Student: How does a nanobody grip a site where greasy helix side chains lie beside a strand offering both aromatic rings and polar backbone groups? The target is a DUF2642 domain-containing protein from Bacillales.

Target sequence: MNSQNVSMNSAIDPYVYQTLLSIQGAPVVVQTTQGSVRGGLKTVMPDHIVVEVSGTPFFVRTQQIVWVFPDQRYK

Starting nanobody: QVQLVESGGGLVQAGGSLKVSCAASGRGFIFYSMAWFRQAPGKEREFVSGINVRGSTKYADSVKGRFTISRDNTKNTVSLQMDSLKPEDTAVYYCAATFSLAPTIDDEEFVSYWGQGTQVTVSS

This is the structural model for those sequences.
Amino acid sequence: MNSQNVSMNSAIDPYVYQTLLSIQGAPVVVQTTQGSVRGGLKTVMPDHIVVEVSGTPFFVRTQQIVWVFPDQRYK
Amino acid sequence: QVQLVESGGGLVQAGGSLKVSCAASGRGFIFYSMAWFRQAPGKEREFVSGINVRGSTKYADSVKGRFTISRDNTKNTVSLQMDSLKPEDTAVYYCAATFSLAPTIDDEEFVSYWGQGTQVTVSS
Repeated sequence: MNSQNVSMNSAIDPYVYQTLLSIQGAPVVVQTTQGSVRGGLKTVMPDHIVVEVSGTPFFVRTQQIVWVFPDQRYK
Repeated sequence: QVQLVESGGGLVQAGGSLKVSCAASGRGFIFYSMAWFRQAPGKEREFVSGINVRGSTKYADSVKGRFTISRDNTKNTVSLQMDSLKPEDTAVYYCAATFSLAPTIDDEEFVSYWGQGTQVTVSS
């Protein structure tokens, strides 16, 4: 009876997704709408990323990302 | 991981022209905005010109109308055509790569990779 076609109309920006994939594994600074997260970019998914901070995963929704750049302190 | 190598610097007379080029090696060039910064002796390094991944350009006021930046994503190069050169343009010119998601292209704080620099000298 109930066949739900869940259309995920989240604000997924495929260019942001592809761009973040290009630096997966790098140390990064991620500015979110609620503050910044500094850690290793472990996982990049269309709707979220995982930034590992001293072994702790931080799951950050892509729509909450303001900017991202590689963390030069570790180069 | 991008390595940047500048070329094309040299000595030129005031009013002349010079083109500097920057070759990027490594993968992912298309995900970086590219820029030129310059540093004259005894001065802080300053932004000259930049071009983002979409081809949109930005120029420092001191070079607008005289300098033209371009990029070639097929050859992984960025170039700066410098016309109507003045002695105050004398500097080491650095190629810079900034990740496309960084907040700006004109602030060296966010630059991910630098070239070694190429000397441009403009004689009066």

Tutor: It has to cover nonpolar surface while giving any buried polar groups hydrogen-bond partners. All structures here are modeled, and the effects on binding are estimates untested by experiment.

Initially, the binder's Phe31 in CDR1 and Phe99 and Leu101 in CDR3 lie against the target helix. Its Leu101 and Ala102 form backbone hydrogen bonds with target Val68, while its Pro103 and Phe110 meet target Trp67 and Phe69, respectively.

Student: The first trial makes Phe110→Pro and Val111→Thr in the binder's CDR3. What happens?

Tutor: Predicted affinity is far lower, so the start remains the running best. Phe110 rests on target Phe69 and Val111 grazes target Gln72, but the variant cannot be placed reliably. Losing the ring or constraining the backbone with proline may be responsible, though neither replacement is tested alone.

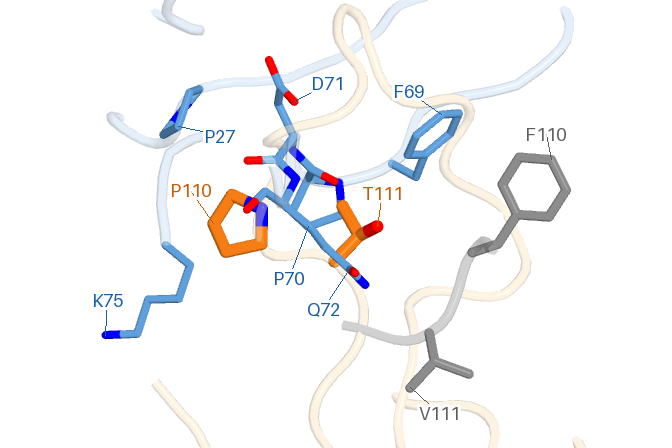
Phe110→Pro and Val111→Thr on the earlier pose near target Phe69 and Gln72, with old side chains gray, new ones orange and target residues blue. Throughout, dashed lines are the polar contacts of just the one model drawn; some don't hold up in repeat predictions, and the text doesn't count them.

Student: What about Ser100→Ala and Glu109→Asp, also in CDR3?

Tutor: This is expected to be a much stronger binder and becomes the running best. Ser100 brushes target Thr19, and alanine brushes target Tyr15 too. Asp109 just reaches target Gln72, whereas glutamate has no steady partner. Such faint contacts do not explain so large a gain.

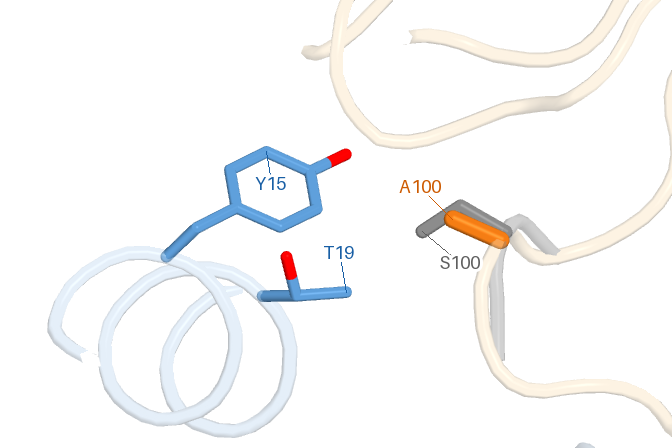
Ser100→Ala beside target Tyr15 and Thr19.

Student: From there, Phe31→Arg, Phe99→Ile, Ala100→Phe and Phe110→Tyr?

Tutor: The set is predicted to be strongly deleterious and is dropped. In the running best, Phe31 covers target Tyr15, Gln18, Thr19 and Ser22, while Phe99 spans helix and strand. No dependable pose emerges, perhaps because adding charge and redistributing bulk spoils that fit.

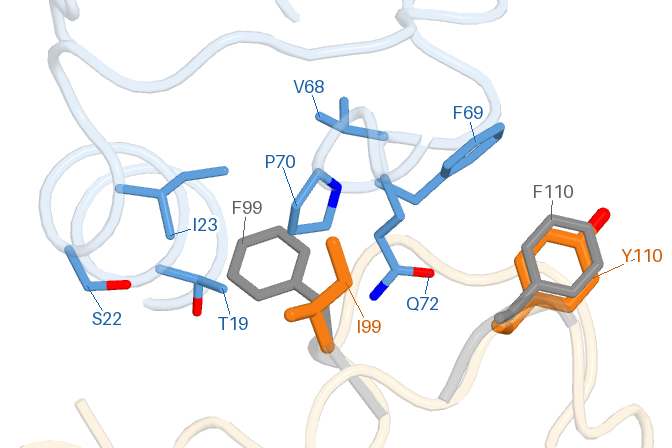
Phe99→Ile and Phe110→Tyr on the earlier pose, near target Ile23, Phe69 and Pro70.

Student: And Phe31→Ile, Leu101→Phe, Ala102→Lys and Phe110→Asn?

Tutor: That variant is predicted to bind far more weakly. Leu101 normally nestles among target Val16, Thr19, Leu20 and Val68. A larger ring might crowd this spot and disturb the adjoining backbone bonds, but the new contacts are unknown.

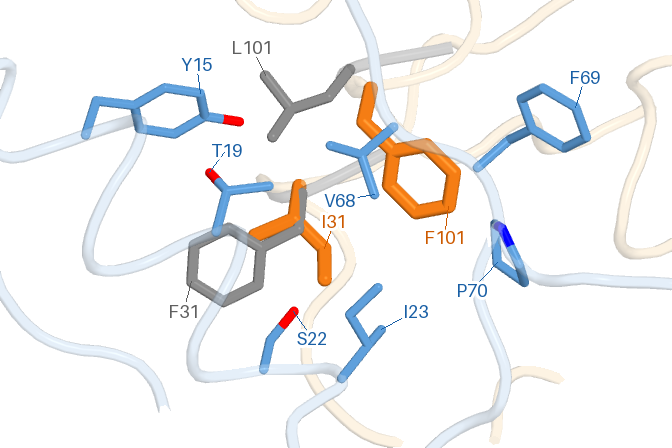
Leu101→Phe and Phe31→Ile on the earlier pose, near target Tyr15, Thr19 and Val68.

Student: How do Ile30→Gly, Phe31→Asn, Phe110→Tyr and Ser112→Ala fare?

Tutor: Predicted affinity is much lower, with no trustworthy placement. Beforehand, Ile30's backbone hydrogen-bonds to target Tyr15, and Ser112 to target Gln72. Alanine lacks serine's hydroxyl and glycine may loosen CDR1, but the two ring replacements could matter as much.

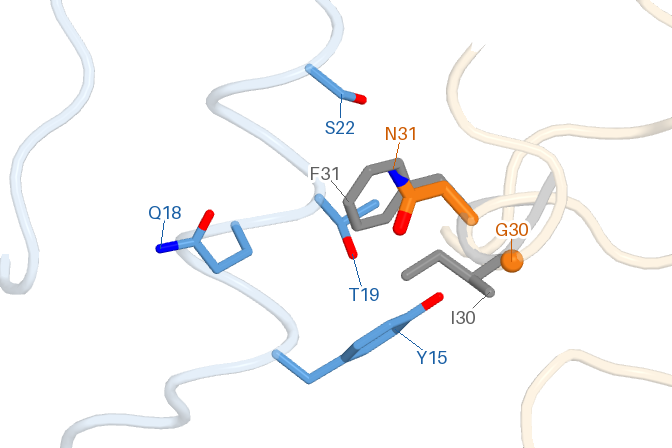
Phe31→Asn and Ile30→Gly on the earlier pose, near target Tyr15, Gln18 and Thr19.

Student: What of Ile30→Val, Val53→Arg, Val111→Ile and Ser112→Glu?

Tutor: Together they are predicted to be highly deleterious. Val53 in CDR2 leans on target Tyr15, while Ser112 and the backbone of Val111 hydrogen-bond to target Gln72. Long, charged side chains may fit poorly where short ones sit, though no reliable structure confirms it.

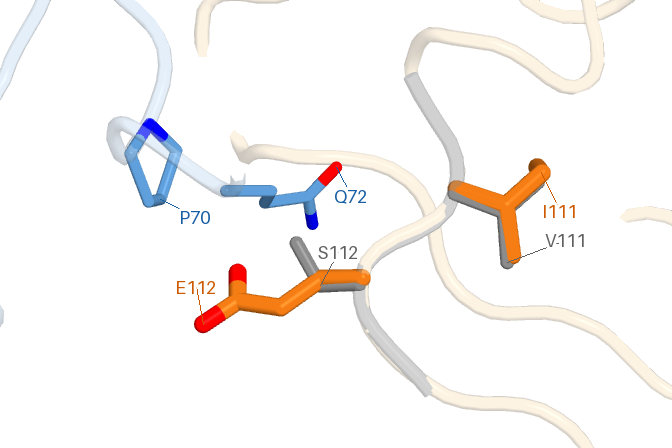
Ser112→Glu and Val111→Ile on the earlier pose, near target Pro70 and Gln72.

Student: Next, Phe31→Ser, Val53→Ile, Leu101→Ile and Phe110→Gly?

Tutor: This is expected to be a far weaker binder, and its position is unresolved. The rings covering the target's helix and Phe69 disappear, and isoleucine moves Leu101's branch nearer the backbone. Lost nonpolar surface and altered shape are both plausible causes.

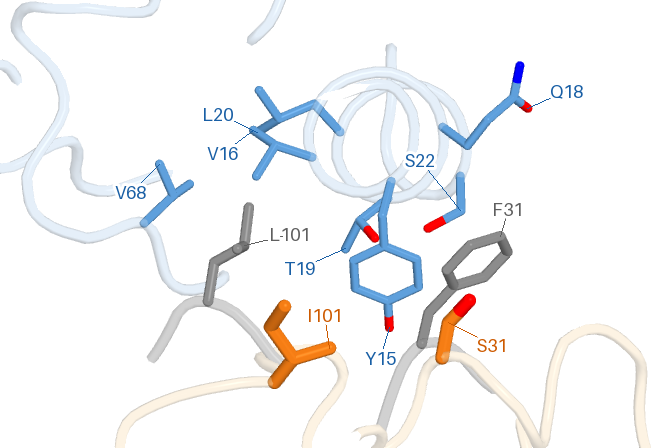
Leu101→Ile and Phe31→Ser on the earlier pose, near target Val16, Thr19 and Val68.

Student: What does the trial of Phe31→His with Ala100→Ser give?

Tutor: Much lower predicted affinity. Histidine offers the target helix a smaller, more polar ring, and serine restores a hydroxyl near target Tyr15 and Thr19. The combined polarity may be costly to bury, but without a credible pose that remains an inference.

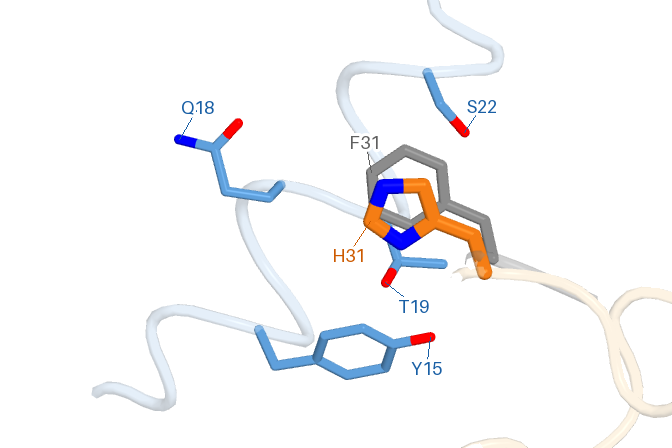
Phe31→His on the earlier pose, near target Tyr15, Gln18, Thr19 and Ser22.

Student: And Ile30→Ser, Phe31→Asn, Phe110→Tyr and Ser112→Asn?

Tutor: The variant is predicted to bind much more weakly, so the running best stands. The original residues engage the target's helix, Phe69 and Gln72. Disturbing them all may be too much, although the replacements' contacts cannot be assigned.

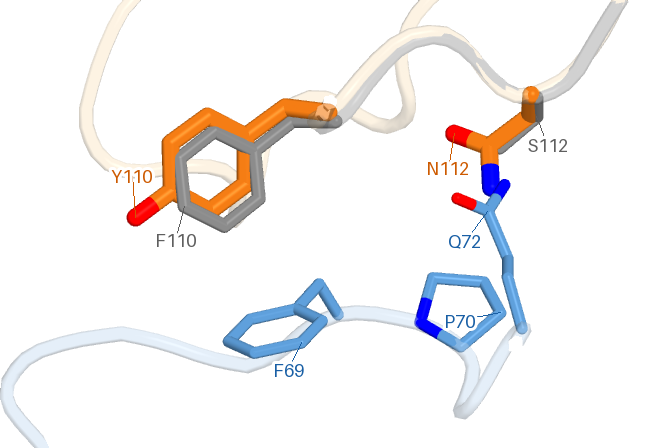
Phe110→Tyr and Ser112→Asn on the earlier pose, near target Phe69, Pro70 and Gln72.

Student: How about Phe31→His, Tyr32→Trp, Thr98→Ile and Asp109→Glu?

Tutor: This design is predicted to bind far more tightly, and all four enter the running best. His31 covers less helix than phenylalanine but stays against target Thr19 and Ser22 and hydrogen-bonds to that threonine. Trp32 in CDR1 reaches target Pro70, whereas tyrosine has no steady contact. In CDR3, position 98 still has no regular partner, and the restored Glu109 skims target Phe69 and Arg73.

Elsewhere, Phe99 trades target Val68 for Leu20 and Phe69, Phe110 adds target Trp67, and the binder's Ile30 bond and Val53 packing with target Tyr15 vanish. Broader aromatic packing may outweigh those losses. Since His31 also appears in a deleterious pair, its value seems to depend on context, and no single replacement earns the credit.

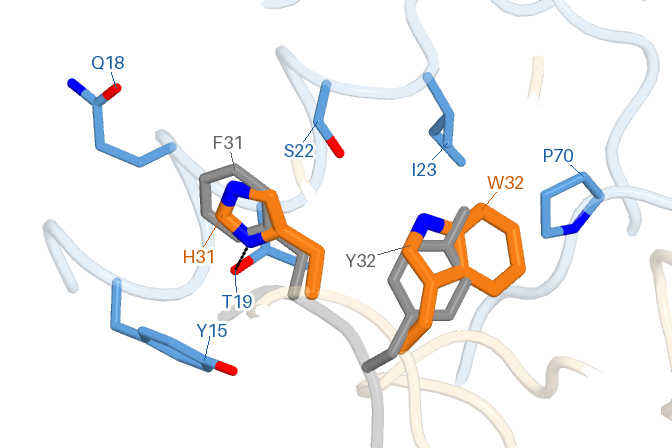
Phe31→His and Tyr32→Trp near target Thr19, Ser22 and Pro70.

Student: On that background, Phe99→His, Leu101→Val, Ala102→Asn and Tyr113→Asp?

Tutor: Predicted affinity is far lower, and no convincing complex forms. Phe99 and Leu101 share the nonpolar surface around target Leu20, while Tyr113 lies against target Gln72 and hydrogen-bonds to it. A polar ring and shorter side chains would probably cover these surfaces less well.

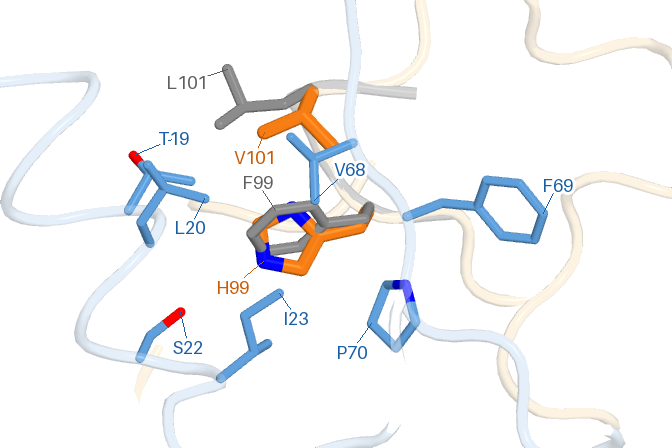
Phe99→His and Leu101→Val on the earlier pose, near target Leu20, Ile23 and Val68.

Student: What happens with Phe110→Leu and Ser112→Asn?

Tutor: It is expected to be a weaker binder, though the drop is less severe than the previous one. Leu110 keeps target Phe69 but loses Trp67. Asn112 still touches target Pro70, without serine's hydrogen bond to its backbone. Contacts with target Tyr15 and Gln18 return, while the binder's Trp32 and Phe99 lose packing. This suggests that a broad ring and a short hydroxyl suit this region better, and both are retained.

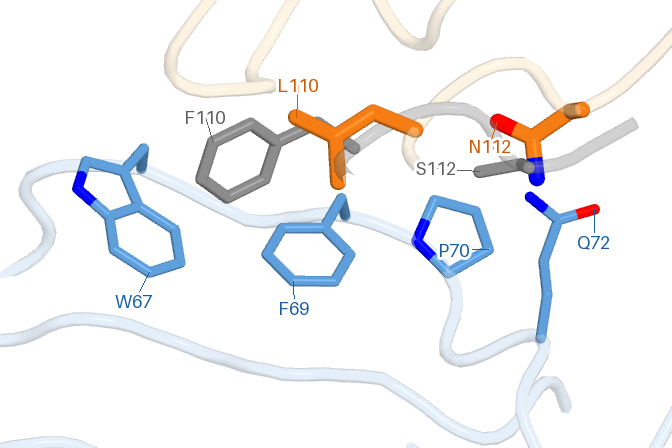
Ser112→Asn and Phe110→Leu near target Trp67, Phe69 and Pro70.

Student: And Phe99→Ile, Leu101→Ile, Pro103→Ala and Phe110→Ala?

Tutor: These are predicted to be severely deleterious. Pro103 and Phe110 both rest on target Trp67, which alanines would struggle to cover, and the isoleucines reshape the contact between helix and strand. The variant's arrangement is uncertain, so lost packing is only a likely reason.

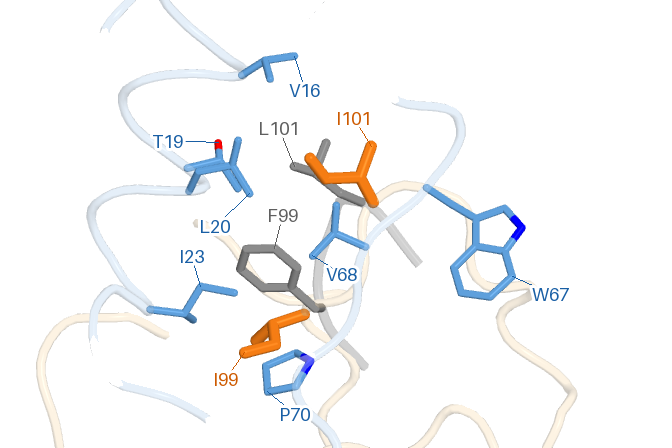
Phe99→Ile and Leu101→Ile on the earlier pose, near target Leu20, Ile23 and Val68.

Student: What about His31→Asn, Ala100→Ser, Leu101→Glu and Phe110→Ile?

Tutor: The result is predicted to bind far more weakly, with no settled pose. Glutamate would bring a charge to leucine's place among target Val16, Leu20 and Val68. Stripping water from that carboxylate is probably expensive, though the other replacements may contribute.

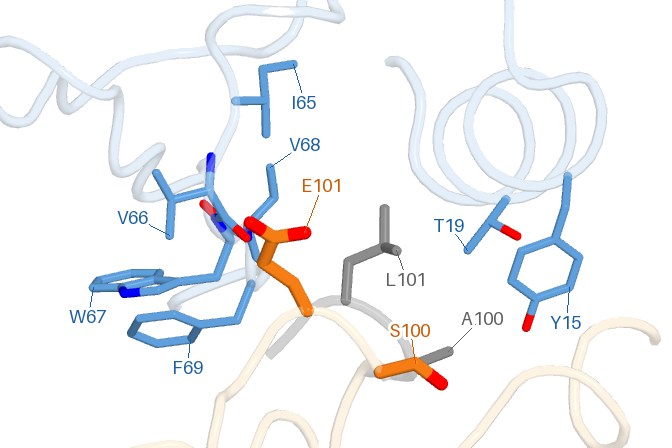
Leu101→Glu and Ala100→Ser on the earlier pose, near target Tyr15, Thr19 and Val68.

Student: Then Pro103→Leu, Phe110→Ala, Ser112→Gly and Tyr113→Lys?

Tutor: Predicted affinity is much lower. The original residues follow target Trp67, Phe69, Pro70 and Gln72. Where the new ones sit is unclear, but removing both rings and hydroxyls plausibly undoes packing and hydrogen bonding along this stretch.

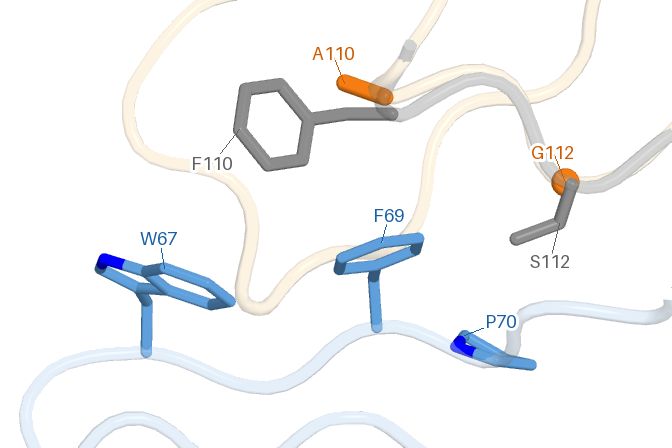
Ser112→Gly and Phe110→Ala on the earlier pose, near target Trp67, Phe69 and Pro70.

Student: And Ile30→Pro with Leu101→Thr?

Tutor: The pair is predicted to be strongly deleterious and is not kept. Ile30 now only grazes target Tyr15, whereas Leu101 sits among target Val16, Thr19, Leu20 and Val68. Shorter, polar threonine may fill that space poorly, and proline may distort CDR1. No reliable pose distinguishes these explanations.

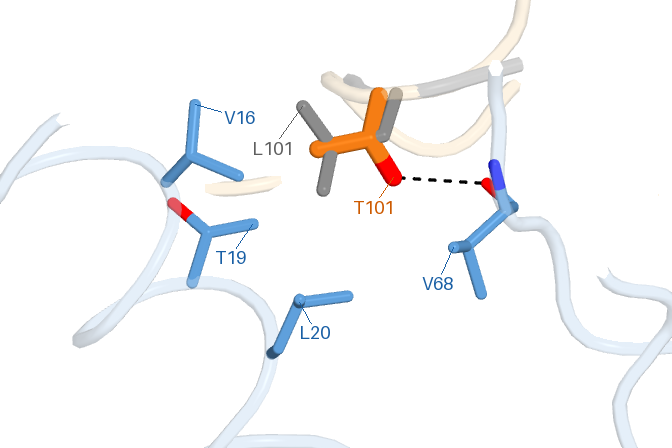
Leu101→Thr near target Val16, Thr19, Leu20 and Val68.

Student: Which design is best overall?

Tutor: The one carrying Phe31→His, Tyr32→Trp, Thr98→Ile and Ser100→Ala, with position 109 back at glutamate. Its predicted affinity is far higher than the start's, and its interface is modeled with confidence.

Final sequence: QVQLVESGGGLVQAGGSLKVSCAASGRGFIHWSMAWFRQAPGKEREFVSGINVRGSTKYADSVKGRFTISRDNTKNTVSLQMDSLKPEDTAVYYCAAIFALAPTIDDEEFVSYWGQGTQVTVSS

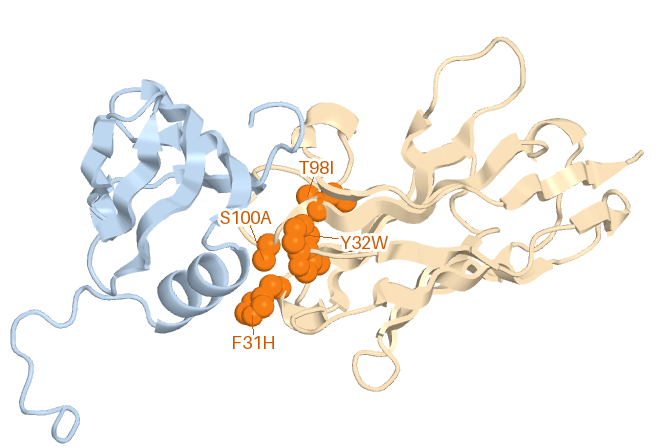
The whole final complex, with the target pale blue, the binder pale orange and side chains differing from the start as orange spheres.

Student: So what does this target want from a binder?

Tutor: The predictions favor a nonpolar CDR3 center, with aromatic Phe99 bridging the target's helix and strand, Leu101 tucked against target Val16 and Leu20, and the backbone of Leu101 and Ala102 paired with target Val68. Beside it, the binder's Pro103 and Phe110 cover target Trp67, the phenylalanine also meeting target Phe69.

Around that center, they favor hydrogen bonds from His31 to target Thr19, Ser112 to target Pro70 and Tyr113 to target Gln72, along with a large ring at binder position 32 and a small alanine at 100. They disfavor charge, polarity or altered shape at 101, giving up phenylalanine at 99 or 110, and proline at 30 or 110. Because every trial combines replacements, these preferences are firmer for the combinations than for any one position.